# Design review: a nanobody against a DUF2241 domain-containing protein

The target is a bacterial DUF2241 domain-containing protein.

Target sequence: MSGIKDITQLLASMEPTLNPQAFVFCTSQSLTLEQAAALNPLGLFMEAEGITLILTREGAQAAGLDTSSDFRQITLTVHSSLEAVGLTAAIATELAQAGISANVVAAYYHDHIFIPAADAQRALTALTQLQQRSAQA

Starting nanobody, numbered sequentially rather than by an antibody scheme: QVQLVESGGGLVQAGGSLRLSCAASRSTSPFFRMGWYRQAPGKQRELVADIIINGFPNYADSVKGRFTIARDNAKNTAYLQMNSLKPEDTAVYYCNAGKGLNGDTELWGQGTQVTVSS

Predicted starting complex, target first:
């Protein structure tokens, strides 16, 4: 079954990397797109309810936001395809089995996984072990 | 208790200039967003200009190129330079400031009259 074999090879090739910065997810209905972009967000997504922003913890604090529920970013260094099947599901399943909440952003080059800051090291360990298991199969 | 202290309004001939100021009444952390709204008789209050903490402004189309907003974060003060004033700019101008992205801890000034005569 090519889909299962391809998933194993994708998992074996990923190299989870933890970004030293912390991030906050927030939204604004009051900012223009230009003002939102000027905050230098890591990510920006237009929704019907407003503009979603991923800000550094420092940027969110400057914007008057509560930063107690911040996130850490794990990037998978393998180039993800927007057409890839099953990689995101395997990652999310592994983290869910470890009791870790994850927000996955499938960007153009890489998948990025945002984890509550308290769980970030556990998530990095879990994904590294998943990679090692997949590489040894 | 922090309040917004407004100044700079008045009567001016068309084509003239005015500069509005809006400052915090006492020391506090810089506001994330400061700006002005205006309300003419019989009309709804409308945004004129605002500026976020990093200095990036936004202007209503009706004032672009004529008005300039700026801020001094050390003084927690915003300034609105109004040039090439027109009779249709006549309104009460209200300073507005908020500490959060979504307007938490929002403050309003008492308003200052700007009257532009032909």
């Amino acid at each position: 079954m090519s889909g299962i074999k391809d998933i194993t090879q994708l998992l074996a090739s990923m190299e989870p990397t933890l970004n030293p910065q912390a991030f906050v997810f927030c939204t604004s209905q009051s900012l223009t797109l230009e003002q939102a972009a000027a905050l230098n967000p890591l990510g920006l997504f237009m929704e019907a309810e407003g503009i979603t922003l991923i800000l550094t913890r420092e940027g969110a604090q400057a914007a008057g936001l509560d930063t107690s529920s911040d996130f850490r970013q794990i990037t998978l260094t393998v180039h993800s395809s927007l057409e890839a099947v099953g990689l995101t599901a395997a990652i999310a399943t592994e983290l869910a089995q470890a009791g870790i909440s994850a927000n996955v952003v499938a960007a153009y080059y890489h998948d990025h996984i945002f984890i509550p800051a308290a769980d970030a090291q556990r998530a990095l360990t879990a994904l590294t072990q998943l990679q090692q298991r997949s590489a040894q199969a | 208790q922090v309040q917004l202290v407004e100044s700079g309004g008045g009567l001016v001939q068309a084509g003239g200039s005015l500069r509005l100021s809006c400052a915090a009444s006492r020391s506090t952390s810089p506001f994330f967003r400061m700006g002005w709204y205006r309300q003419a008789p019989g009309k709804q209050r409308e945004l004129v200009a605002d500026i976020i903490i990093n200095g990036f402004p936004n202007y209503a189309d009706s004032v672009k190129g004529r008005f300039t907003i700026a801020r001094d974060n050390a003084k927690n003060t915003a300034y609105l330079q109004m040039n090439s004033l027109k009779p249709e700019d006549t309104a009460v101008y209200y300073c507005n400031a908020g500490k959060g992205l979504n307007g938490d801890t929002e403050l309003w000034g008492q308003g200052t009259q700007v009257t532009v005569s032909s």

All structures and binding effects here are computed, not measured.

## 1. Leu101Ser and Asn102Thr

Binding after Leu101Ser and Asn102Thr is predicted to be much weaker. In the starting design, which remains the parent, CDR3's Leu101 nestles among target Cys26, Ser28, Leu31 and Leu65, while Asn102 hydrogen-bonds to the backbone of target Thr27. The variant has no reliable bound arrangement, plausibly because a small, polar serine cannot cover this largely hydrophobic patch.

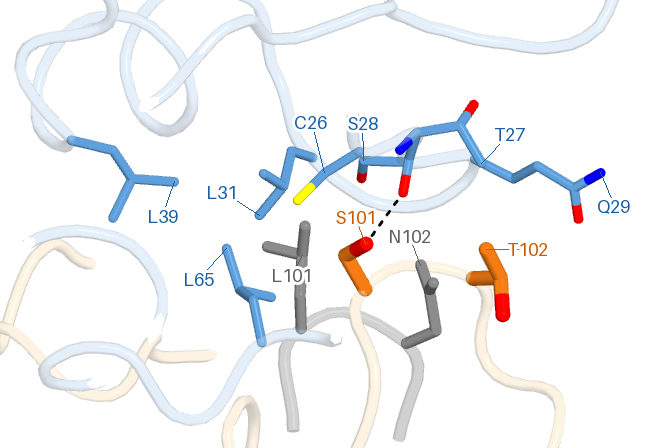
Leu101Ser and Asn102Thr near target Thr27, Leu31 and Leu65, with old side chains gray, new ones orange and target residues blue. Throughout, dashed lines are the polar contacts of just the one model drawn; the text follows the consensus of the predictions, so the two can differ.

## 2. Arg33Ile, Lys99Arg and Asp104Glu

The Arg33Ile, Lys99Arg and Asp104Glu variant is predicted to bind more strongly than the parent. Ile33 brushes target Leu31, where arginine had no lasting contact. Arg99 grazes target Gly64 much as lysine did, and position 104 stays unengaged. Removing a charge beside a leucine may help, but these light contacts explain little. All three substitutions carry forward.

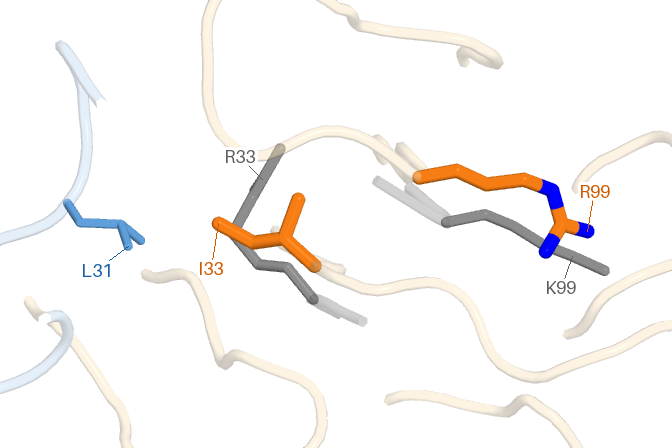
Lys99Arg and Arg33Ile, shown with target Leu31.

## 3. Asn54Phe, Asn58Ser and Leu101Val

Given Asn54Phe, Asn58Ser and Leu101Val, the variant is expected to fall short of the parent in binding. Phe54 trades a hydrogen bond to the target's Ala38 backbone for packing against its Leu39, and Ser58 only skims target Thr32 and Gln35. The shorter Val101 gains target Ala63 but releases Cys26, Ser28 and Ser30. Any of these losses could contribute.

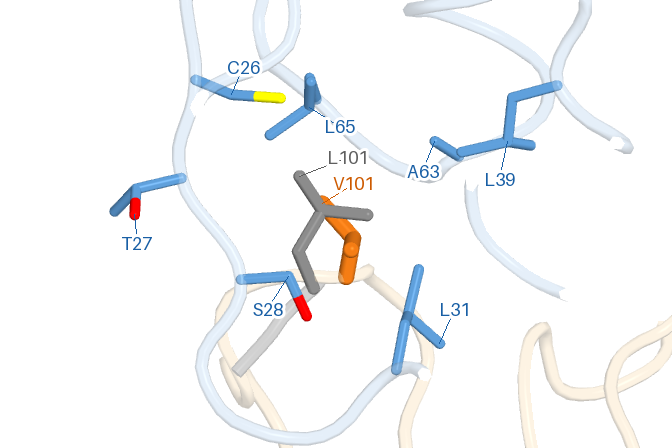
Leu101Val among target Cys26, Ser28, Leu31, Ala63 and Leu65.

## 4. Thr28Ile, Asn58Thr and Leu101Ile

Put simply, Thr28Ile, Asn58Thr and Leu101Ile are predicted to leave the binder sticking about as before. Thr58 replaces packing against target Thr32 with a hydrogen bond to target Gln35, while Phe56 loses its backbone bond to that glutamine. Ile101 retains target Ser28, Leu31 and Leu65, and binder position 28 makes no lasting contact. Gains and losses may cancel, and the parent stays.

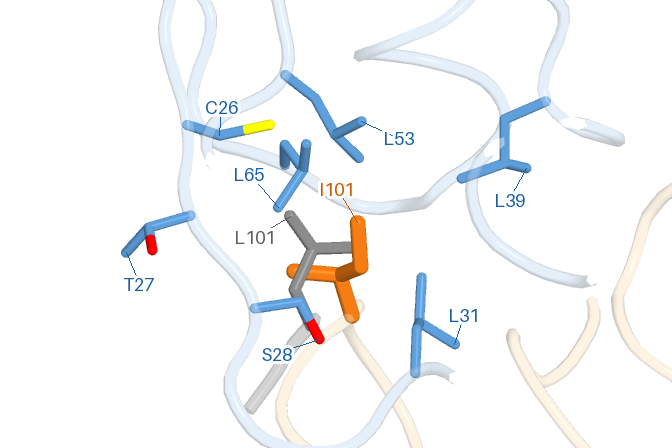
Leu101Ile beside target Ser28, Leu31 and Leu65.

## 5. Phe32Leu, Phe56Tyr and Asn58Phe

According to the structural model, Phe32Leu, Phe56Tyr and Asn58Phe decrease binding. CDR1's Phe32 spans target Leu31, Leu39 and Ala63, whereas leucine only grazes target Ala63 and Leu65. Tyr56 and Phe58 keep their predecessors' packing partners, although position 56 loses its backbone bond to target Gln35. Reduced hydrophobic coverage is a plausible cost.

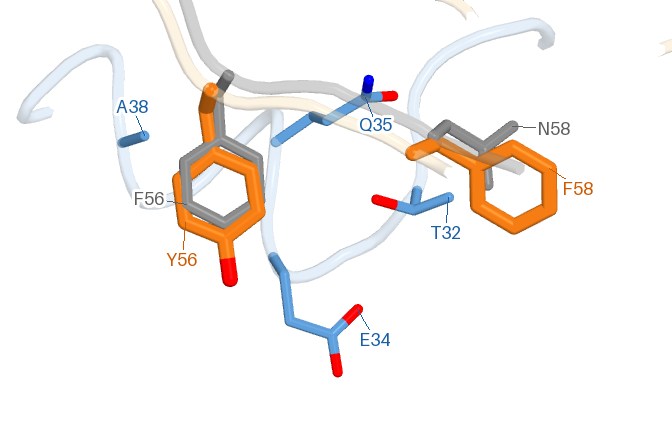
Phe56Tyr and Asn58Phe alongside target Thr32, Glu34, Gln35 and Ala38.

## 6. Asn58Thr and Leu101His

The predicted affinity conferred by Asn58Thr and Leu101His trails the parent's by a wide margin, and the variant cannot be placed reliably. Since Thr58 is tolerated in variant 4, suspicion falls on histidine, whose polar ring seems ill suited to leucine's place against target Leu31 and Leu65.

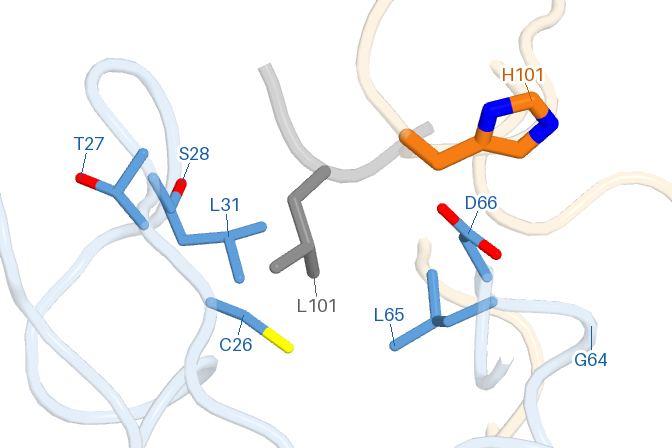
Leu101His, overlaid on the parent's pose, near target Cys26, Leu31 and Leu65.

## 7. Asp50Glu, Leu101Gly and Asn102Lys

Binding after Asp50Glu, Leu101Gly and Asn102Lys is computed to be far weaker, with no dependable complex. Glycine removes the side chain that covers the hydrophobic patch. The other substitutions endanger hydrogen bonds from Asp50 to target Gln35 and from Asn102 to the target backbone, at Gln29 in this parent. Their effects cannot be separated.

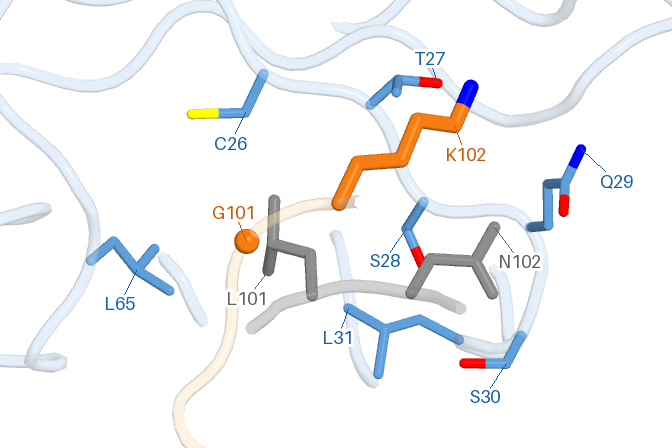
Leu101Gly and Asn102Lys, overlaid on the parent's pose, near target Ser28, Gln29 and Leu31.

## 8. Phe32Leu, Ile33Leu and Leu101Val

The Phe32Leu, Ile33Leu and Leu101Val variant is predicted to bind about as strongly as the parent, which is retained. Leu32 keeps only target Leu39, and Val101 rests on target Thr27 and Leu65. However, Leu33 now presses against target Leu31, and the backbones of Gly100 and Asn102 bond to target Ser28 and Thr27 as the Gln29 bond disappears. These gains may offset the smaller side chains.

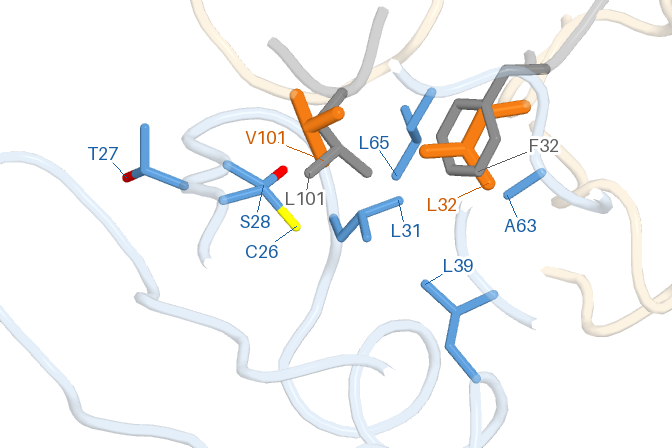
Leu101Val and Phe32Leu with target Thr27, Leu31, Leu39 and Leu65.

## 9. Pro57Ala and Leu101Ile

Given Pro57Ala and Leu101Ile, the variant is expected to bind less well than the parent. Position 57 brushes target Gln35 either way. Ile101 loses target Cys26 and Leu65 but gains packing and a backbone hydrogen bond with target Ala63. Because isoleucine is tolerated in variant 4, losing proline's restraint on CDR2 may matter, though the contacts do not settle this.

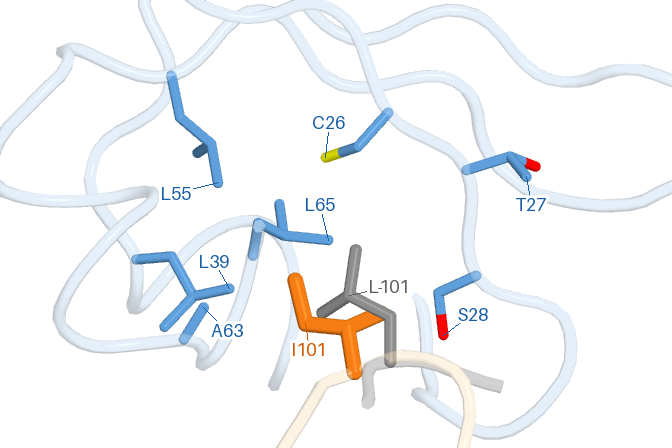
Leu101Ile near target Cys26, Ser28, Ala63 and Leu65.

## 10. Ile52Val and Asn58His

Put simply, Ile52Val and Asn58His are predicted to make the binder stick less tightly. Ile52 lies against target Gln35 and Leu39, while the shorter valine reaches only Gln35. His58 meets target Thr32 as asparagine does. The lost hydrophobic reach is the visible difference, although histidine may also carry a cost.

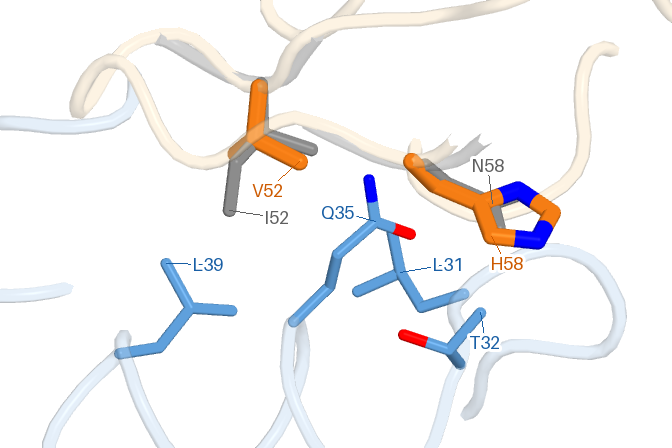
Ile52Val and Asn58His facing target Thr32, Gln35 and Leu39.

## 11. Ile52Leu, Asn58Thr and Leu101Ile

According to the structural model, Ile52Leu, Asn58Thr and Leu101Ile increase binding. Thr58 again hydrogen-bonds to target Gln35 as Phe56's backbone lets go. Ile101 loses target Cys26, keeps Ser28, Leu31 and Leu65, and adds packing and a backbone bond with Ala63. Leu52 contacts only target Gln35, so losing Leu39 here need not be decisive. Variant 4 shares Thr58 and Ile101 without improving, suggesting that the combination matters. This variant becomes the parent.

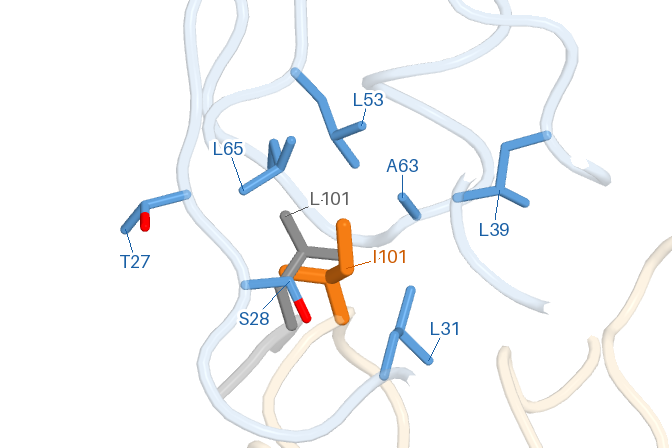
Leu101Ile among target Ser28, Leu31, Ala63 and Leu65.

## 12. Asn54Asp, Arg99Ile and Ile101Leu

The modelled affinity conferred by Asn54Asp, Arg99Ile and Ile101Leu falls far below the parent's, and no trustworthy placement emerges. Leu101 serves earlier parents well, and Arg99 only skims target Ala63 and Gly64. Asn54, however, hydrogen-bonds to the backbone of target Ala38. If it donates to the carbonyl there, a charged aspartate could not replace it.

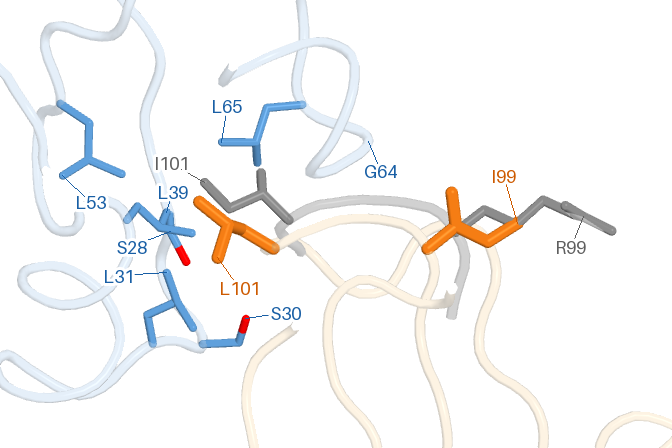
Ile101Leu and Arg99Ile with target Ser28, Leu31, Gly64 and Leu65.

## 13. Phe32Leu, Leu52Ala and Phe56Ile

Binding after Phe32Leu, Leu52Ala and Phe56Ile is predicted to be much weaker, with the bound geometry unresolved. All three parent residues lean on one target helix: Phe32 on its Leu39, Leu52 on its Gln35, and Phe56 across its Glu34, Gln35 and Ala38. Shrinking them together probably removes too much packing surface.

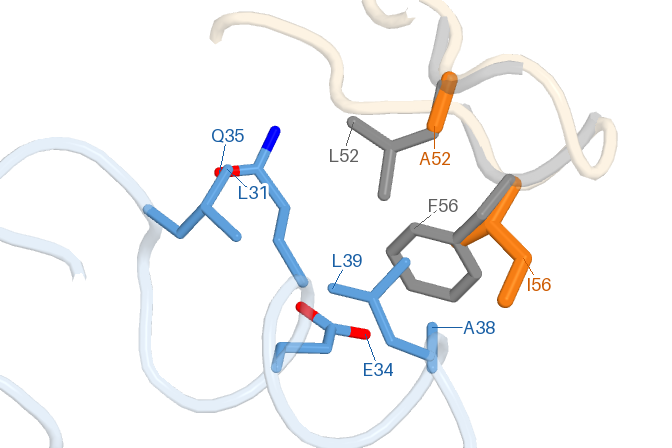
Phe56Ile and Leu52Ala, overlaid on the parent's pose, beside target Glu34, Gln35, Ala38 and Leu39.

## 14. Phe32Ile, Asp50Phe and Asn54Asp

The Phe32Ile, Asp50Phe and Asn54Asp variant is computed to bind far less strongly than the parent and finds no convincing fit. Phe50 cannot reproduce aspartate's hydrogen bond to target Gln35, and Ile32 lacks the ring that spans target Leu31, Leu39 and Ala63. Asp54 again accompanies a large loss, but its contribution is not isolated.

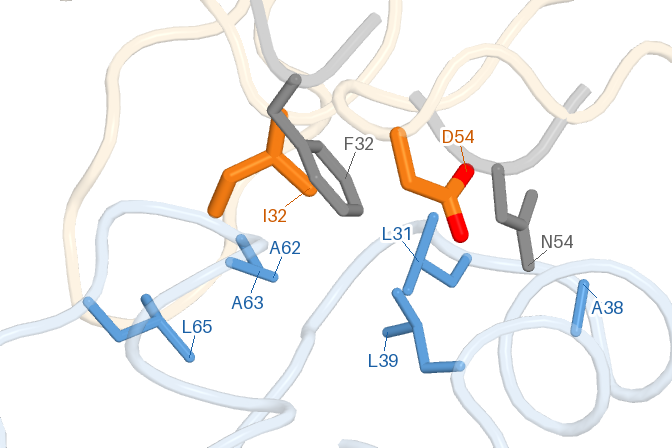
Phe32Ile and Asn54Asp with target Leu31, Ala38, Leu39 and Ala63.

## 15. Gly100Ser and Thr105Gly

Given Gly100Ser and Thr105Gly, the variant is expected to surpass the parent in binding. Ser100 sits against target Gly64, which glycine only brushed, while position 105 remains unengaged. Elsewhere, Leu52 gains target Leu39, Ile101 gains target Cys26 and Asn102 gains target Leu65, although hydrogen bonds to target Ser30 and Thr27 disappear. CDR3 may be settling into a closer fit. Both substitutions carry forward.

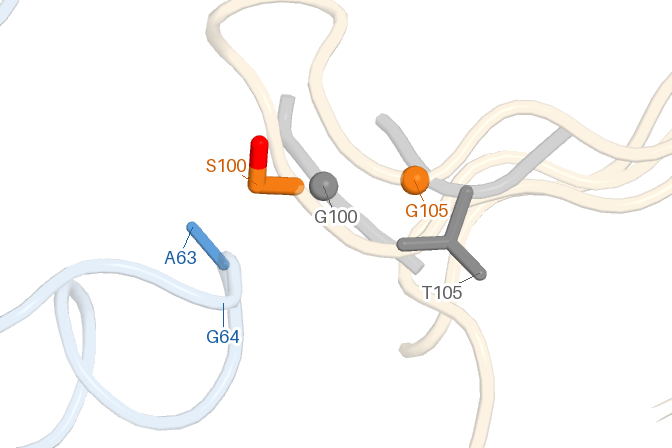
Gly100Ser and Thr105Gly, shown with target Ala63 and Gly64.

## 16. Leu52Trp, Phe56Arg and Thr58Asn

Put simply, Leu52Trp, Phe56Arg and Thr58Asn are predicted to make the binder stick much less tightly. Trp52 adds target Leu31 and Ala38, and Arg56 forms a salt bridge with target Glu34. Yet Phe32 loses target Leu31 and Leu39, and neither Asp50 nor position 58 still hydrogen-bonds to target Gln35. The bulky tryptophan may gain its contacts by displacing its neighbours.

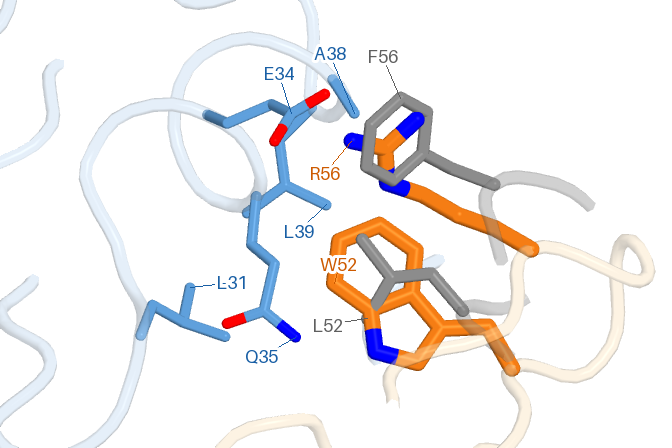
Leu52Trp and Phe56Arg beside target Leu31, Glu34, Gln35, Ala38 and Leu39.

## 17. Phe32Gln, Ile53Pro and Asn102Ser

According to the structural model, Phe32Gln, Ile53Pro and Asn102Ser sharply decrease binding. Gln32 abandons phenylalanine's hydrophobic partners and hydrogen-bonds to the backbone of target Gly64. Position 53 shifts from target Ala62 to Ala63, and Ser102 gives up target Leu65. Ser100 and Ile101 also lose packing, which the new polar contacts apparently cannot repay.

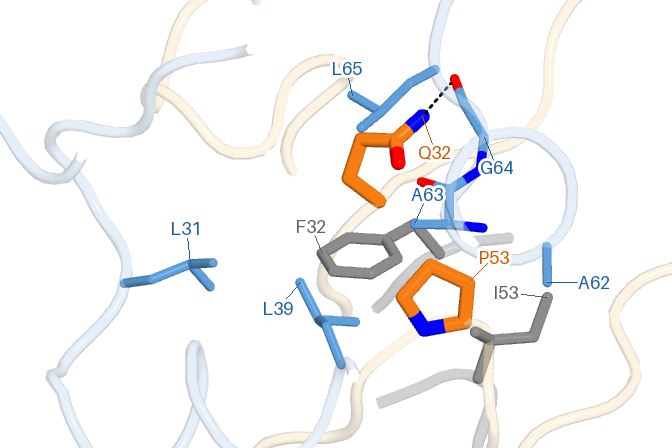
Phe32Gln and Ile53Pro near target Leu31, Leu39, Ala62, Ala63 and Gly64.

## 18. Phe32Leu, Ile53Asn and Phe56Val

The predicted affinity conferred by Phe32Leu, Ile53Asn and Phe56Val trails far behind the parent's. Leu32 holds only target Ala63, and Asn53 loses target Ala62, while Val56 keeps phenylalanine's partners. Leu52 also releases target Leu39, and Ile101 releases target Cys26 and Ser28. This widespread loosening seems to outweigh new hydrogen bonds to target Gln35 and Gly64.

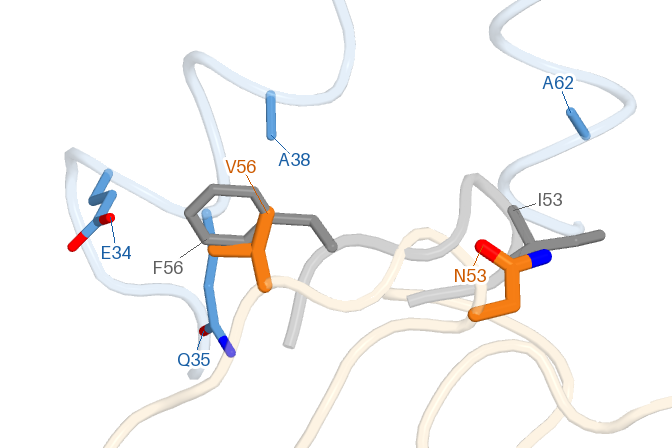
Phe56Val and Ile53Asn with target Glu34, Gln35, Ala38 and Ala62.

## What the predictions favor

The best design is variant 15, with a confidently modelled interface and far stronger predicted binding than the start. It carries Arg33Ile, Ile52Leu, Asn58Thr, Lys99Arg, Gly100Ser, Leu101Ile, Asp104Glu and Thr105Gly.

Final sequence: QVQLVESGGGLVQAGGSLRLSCAASRSTSPFFIMGWYRQAPGKQRELVADILINGFPTYADSVKGRFTIARDNAKNTAYLQMNSLKPEDTAVYYCNAGRSINGEGELWGQGTQVTVSS

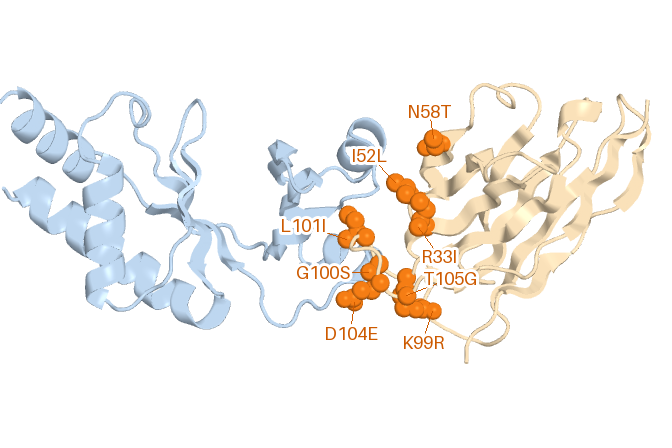
The final complex, with the target pale blue, the binder pale orange and side chains that differ from the start as orange spheres.

Every variant combines substitutions, so preferences at single positions are inferences. The predictions favor a hydrophobic centre, with Phe32 across target Leu31, Leu39 and Ala63, and isoleucine or leucine at 101 against target Cys26, Leu31 and Leu65. Leu32 and Val101 break even only in a variant that gains contacts nearby. Ser100, against target Gly64, is favored together with Gly105.

In CDR2, they favor medium aliphatic side chains at 52 and 53, and Phe56 along the target helix. Polar residues complete the fit, with Asp50 and Thr58 bonding to target Gln35, and Asn54 to the backbone of target Ala38.

The predictions argue against glycine or polar residues at 101, glutamine at 32, aspartate at 54, tryptophan at 52 paired with arginine at 56, and shrinking several packing residues at once. They favor keeping the hydrophobic centre closely packed over adding a hydrogen bond or salt bridge at its expense.